A tryptophan, set on a helix beside a partly hydrophobic loop, is the most distinctive residue of this site on the DNA polymerase III subunit chi of Sutterella.

Target sequence: MTDMQKIDFHYNVPDRLRYACLVARTVYRRGLTLAVWTADERRLRELDSLLWRFDDLAFLPHVRAGSPLAGETPIRLSNRLEELEGDVLLLLDDQLPPEWQERLDRFSRIIDVVSTKPEELQASRSRFRAYKAAGVELAAYDRRS

Starting minibinder, 77 residues: DERELRELIEESGDGEIREFLRRLFRKAEQVKEVMAKSSPALKRDFKEEFRRYLGEFFQPYSPSRRVLEAFERFMDE

All structures and binding outcomes here come from computation, and none has been measured.

The binder meets that tryptophan, Trp52, and the target loop carrying Asp56, Leu57, Ala58, Phe59 and Pro61 with its second and third helices. Each trial mutates the best binder so far, called the parent sequence, and mutations are carried forward only where stated.

Trial 1. Binder Val31, Glu49 and Phe50 all touch target Trp52, with Val31 also against target Phe59 and Glu49 near target Asp48. What do V31R, E49D and F50Q do together?

Result: They are predicted to be very harmful, and no reliable binding arrangement emerges. Losing hydrophobic cover around the tryptophan is a plausible cause, though no single mutation can be blamed.

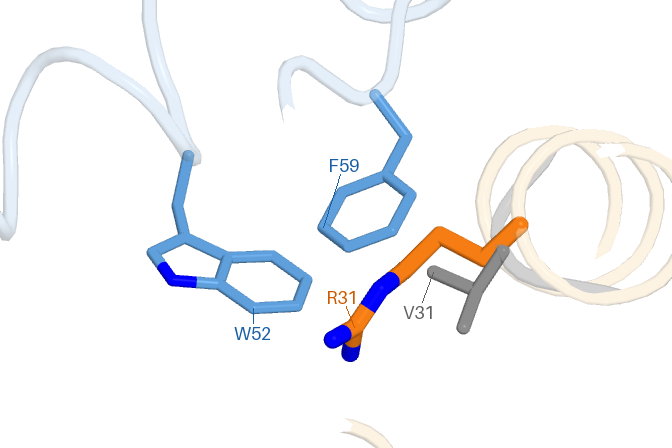
V31R overlaid on the parent's pose near target Trp52 and Phe59, with the old side chain gray, the new one orange and target residues blue. Throughout, dashed lines are the polar contacts of just the one model drawn; the discussion ignores those that don't recur across predictions.

Trial 2. Arg26, on the binder's second helix, rests against target Leu57. How does the charge reversal R26E fare?

Result: It underperforms in silico. Glu26 keeps the contact, and binder Gln30 even gains hydrogen bonds to the target backbone. A negative charge may be unwelcome near target Asp56.

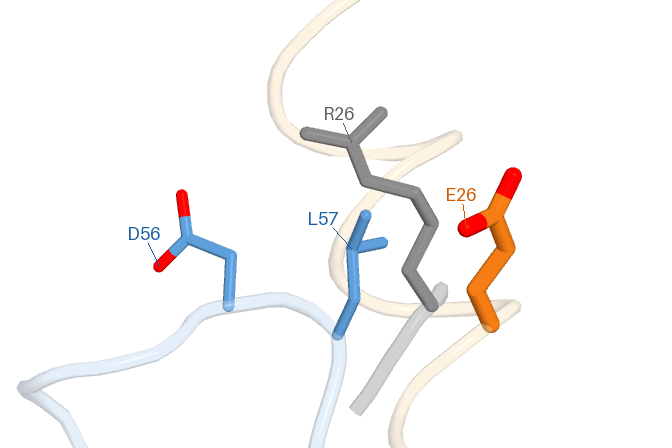
R26E beside target Asp56 and Leu57.

Trial 3. Leu42, on the binder's third helix, lies against target Leu69 and Glu72. What follows from L42R?

Result: The variant is inferior by the score and cannot be placed on the target with confidence. Despite the nearby glutamate, this spot probably prefers a hydrophobic side chain.

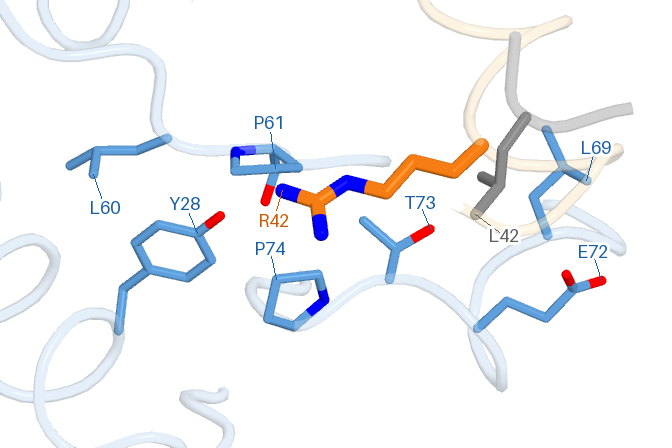
L42R overlaid on the parent's pose, with target residues including Pro61, Leu69 and Glu72.

Trial 4. Binder Val31 touches target Trp52 and Phe59, binder Leu42 touches target Leu69 and Glu72, and binder Phe46 touches target Phe59 and Pro61. What happens with V31F, L42E and F46H?

Result: The combination underperforms badly in silico, leaving no trustworthy pose. Crowding at position 31 or added polarity at the other two could be responsible.

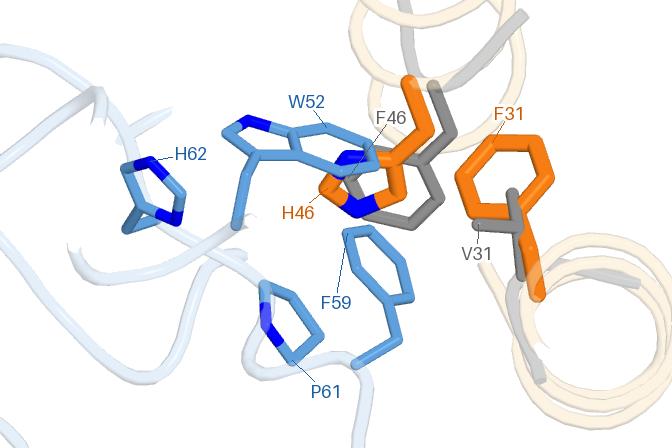
V31F and F46H overlaid on the parent's pose near target Trp52, Phe59 and Pro61.

Trial 5. Along the binder's third helix, Asp45, Phe50 and Phe57 meet target Leu69, Trp52 and Arg53, respectively. What is the effect of D45A, F50V and F57N?

Result: By the score this variant is far inferior, and its placement is uncertain. All three side chains shrink, which may leave too little surface against the target.

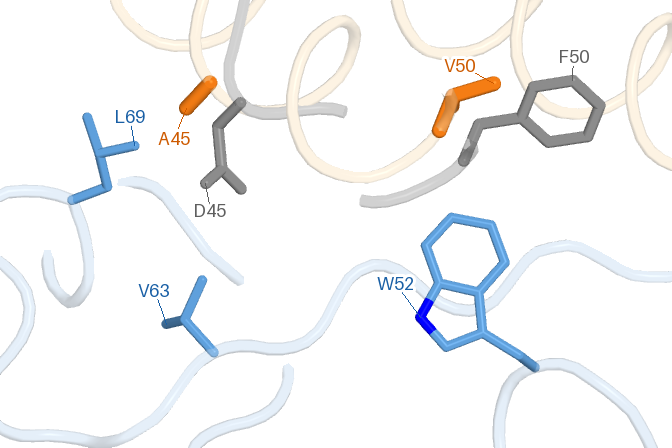
D45A and F50V with target Trp52, Val63 and Leu69.

Trial 6. Binder Tyr53, also on the third helix, leans on target Trp52. How does Y53L compare?

Result: The mutation is predicted to be harmful. Leucine still reaches the tryptophan, but its short, branched shape may fit there less well than a flat ring.

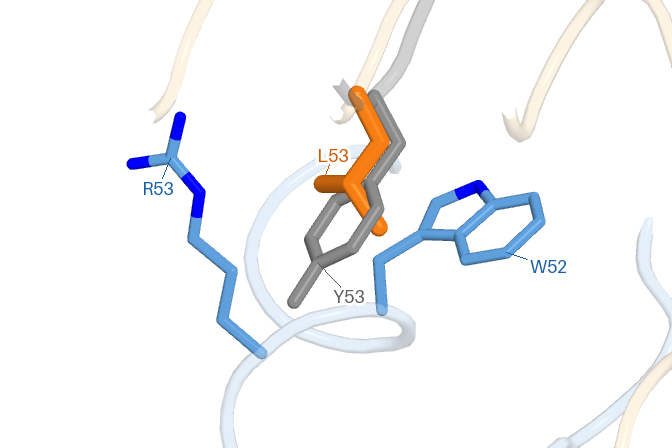
Y53L next to target Trp52 and Arg53.

Trial 7. Glu33, on the binder's second helix, makes no lasting contact with the target. What does E33K do?

Result: It outperforms the parent sequence in silico and is carried forward. Lys33 has no lasting contact either, and binder Val34 loses touch with target Pro61, so the contacts do not explain the gain.

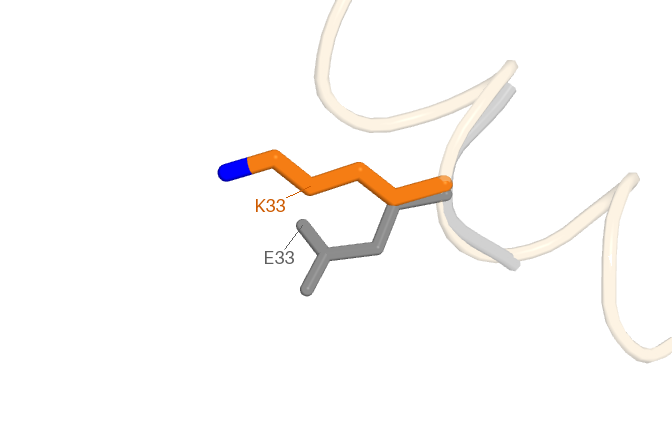
E33K, with no target residue close enough to draw.

Trial 8. Binder Phe57 touches target Arg53 in the starting design but has no consistent partner in the present parent sequence. What comes of F57L?

Result: The change is predicted to be harmless, but brings no clear gain and is not kept. The leucine only grazes target Arg53, suggesting that this position contributes little.

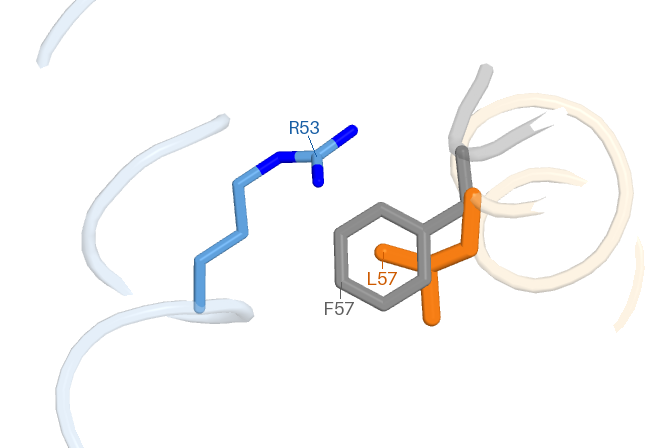
F57L near target Arg53.

Trial 9. With binder Tyr53 lying against target Trp52, how does Y53K fare?

Result: The variant is about level by the score, and tyrosine stays. Lysine lies along the tryptophan and forms a salt bridge with target Asp48, which may make up for the missing ring as leucine cannot.

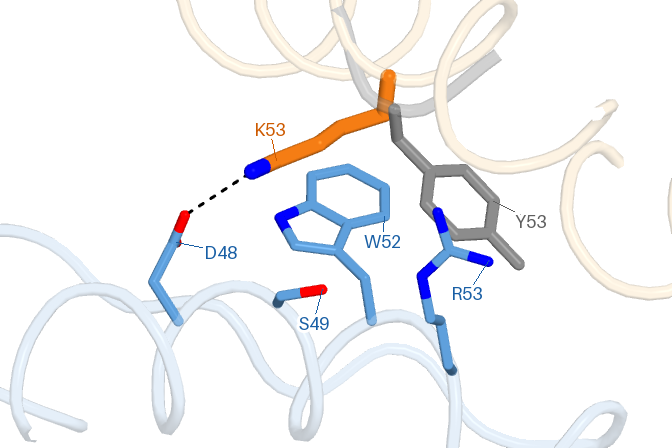
Y53K among target Asp48, Ser49, Trp52 and Arg53.

Trial 10. Binder Gln30 contacts target Leu57, Ala58 and Phe59, binder Tyr53 contacts target Trp52, and binder Pro60 has no regular target partner. What do Q30A, Y53F and P60E bring?

Result: Together they are predicted to be helpful, and all three enter the parent sequence. Ala30 touches target Ala58, and Phe53 touches target Trp52 and Arg53. Glu60 stays off the interface, while binder Glu56 gains a salt bridge to target Arg53. Alanine and the removal of a proline may both steady the helices, but the credit cannot be divided.

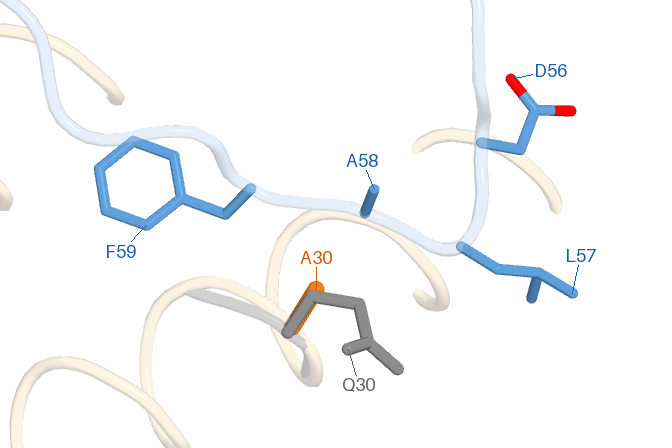
Q30A facing target Asp56, Leu57, Ala58 and Phe59.

Trial 11. Glu49, within the binder's third helix, touches target Trp52 and sits near the like charge of target Asp48. What happens with E49P?

Result: It underperforms by a wide margin in silico. The binder shifts, Pro49 only brushes the tryptophan, binder Val31 loses it, and binder Leu42 leaves target Leu69 and Glu72. Proline lacks the backbone hydrogen that a helix needs, and distortion probably outweighs any relief of repulsion.

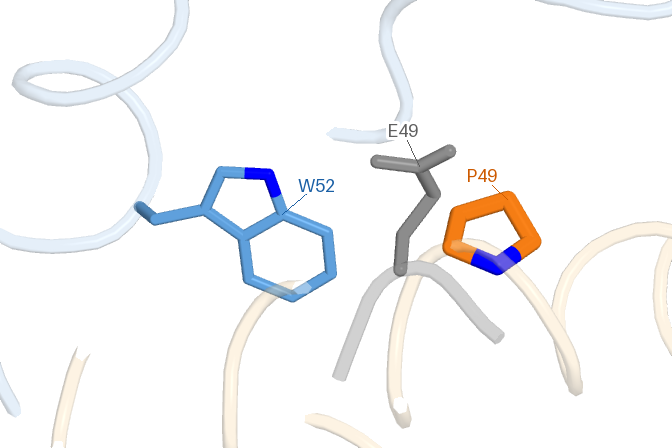
E49P beside target Trp52.

Trial 12. Binder Asp45 sits against target Leu69. What is the effect of D45F?

Result: The variant is superior by the score and becomes the parent sequence. Phe45 reaches target Val63 as well as Leu69, and a ring likely suits these nonpolar residues better than a carboxylate. Elsewhere, binder Val34 regains target Pro61, and binder Glu56 loses its salt bridge.

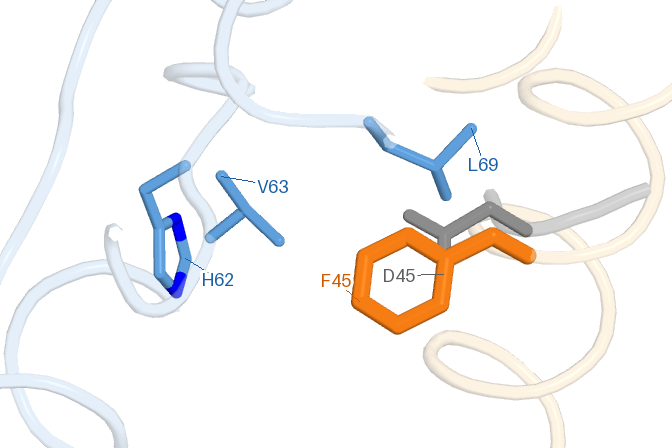
D45F with target His62, Val63 and Leu69.

Trial 13. Binder Arg23 now forms a salt bridge with target Asp56, binder Leu42 meets target Leu69 and Glu72, and binder Phe53 meets target Trp52. How do R23Q, L42K and F53M fare?

Result: The set is predicted to be strongly harmful. Each new residue keeps its neighbours, and Lys42 adds a hydrogen bond to the backbone of target Glu72, while the salt bridge passes to binder Arg26. A cost for charge at position 42 would agree with L42R, though the other mutations may contribute.

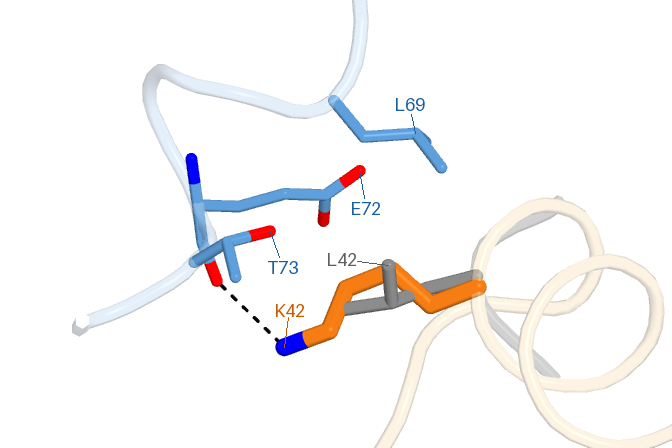
L42K near target Leu69, Glu72 and Thr73.

Trial 14. Ile17, Gly55 and Phe74, on the binder's second, third and fourth helices, have no persistent target contacts. What follows from I17D, G55E and F74A?

Result: In silico, the variant underperforms. The new residues also stay clear of the target, and binder Glu60 gains a salt bridge to target Arg53. The contacts do not account for the decline, but removing two large hydrophobic side chains may weaken the binder's own fold.

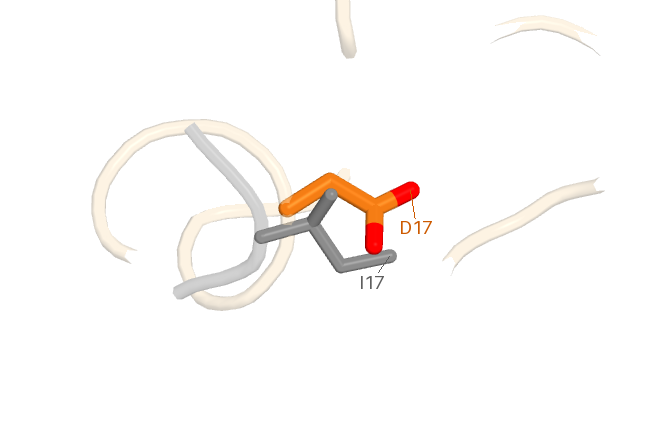
I17D, with no target residue near enough to show.

Trial 15. Binder Ala30 touches target Ala58 and Phe59, while binder Glu49, near target Asp48, joins binder Phe50 against target Trp52. What do A30V, E49Q and F50N do?

Result: The design is much inferior by the score. Val30 adds target Leu57, Gln49 removes the like-charge pairing, and binder Glu56 regains its salt bridge. Gln49 and Asn50 still touch the tryptophan, but binder Val31 no longer does. Losing Phe50 is a likely cause, as in trials 1 and 5, although it never changes alone.

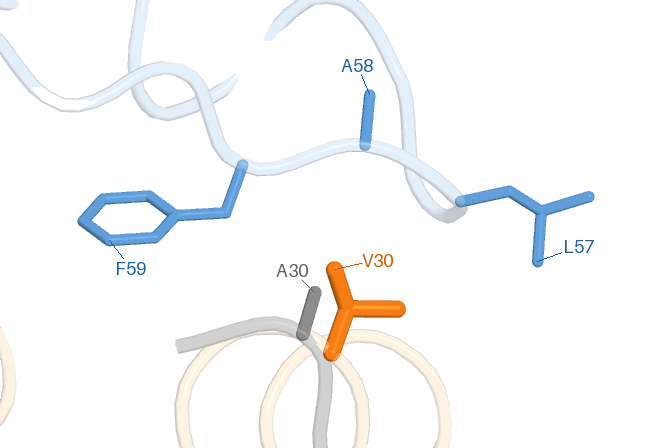
A30V facing target Leu57, Ala58 and Phe59.

Trial 16. Binder Arg23 pairs with target Asp56, binder Ala30 meets target Ala58 and Phe59, and binder Phe46 meets target Phe59 and Pro61. What comes of R23N, A30Y and F46Y?

Result: These mutations are predicted to be harmful as a group. Asn23 trades the salt bridge for a hydrogen bond, Tyr30 contacts target Leu57 instead of the alanine's partners, and Tyr46 keeps the old contacts. Weaker charge pairing or added bulk against the loop may be the cost.

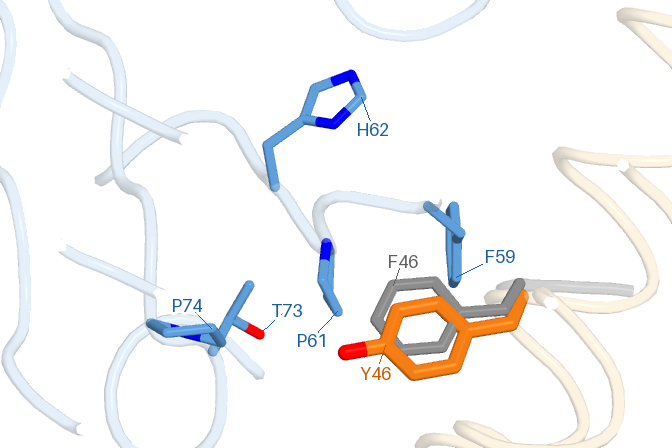
F46Y among target residues including Phe59, Pro61 and His62.

The best design overall comes from trial 12 and carries Q30A, E33K, D45F, Y53F and P60E. It is far superior to the start by the score, and its interface is predicted with confidence.

Final sequence: DERELRELIEESGDGEIREFLRRLFRKAEAVKKVMAKSSPALKRFFKEEFRRFLGEFFQEYSPSRRVLEAFERFMDE

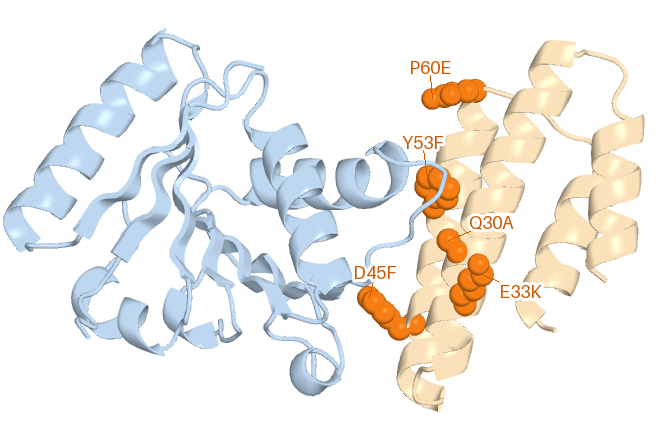
The final complex, with the target pale blue, the binder pale orange and side chains that differ from the start as orange spheres.

The predictions favor a broad hydrophobic face on intact helices. Binder Val31, Phe50 and Phe53 surround target Trp52, with position 53 accepting an aromatic ring or a salt-bridging lysine more readily than leucine. Binder Val34 and Phe46 cover target Phe59 and Pro61, next to the binder's small Ala30. Binder Leu42 and Phe45 cover target Leu69, and single mutations support nonpolar side chains at both. The preferences at positions 30, 31, 46 and 50 rest only on combined changes.

Near target Asp56, the predictions favor positive residues: binder Arg23, Arg26 and the untested Lys27, which hydrogen bonds to the backbone of target Trp52, Asp55 and Ala58. They argue against an acid at binder position 26, charge at 42 and proline at 49, and more tentatively against replacing Phe50 with something small or polar or removing hydrophobic residues that may hold the binder together.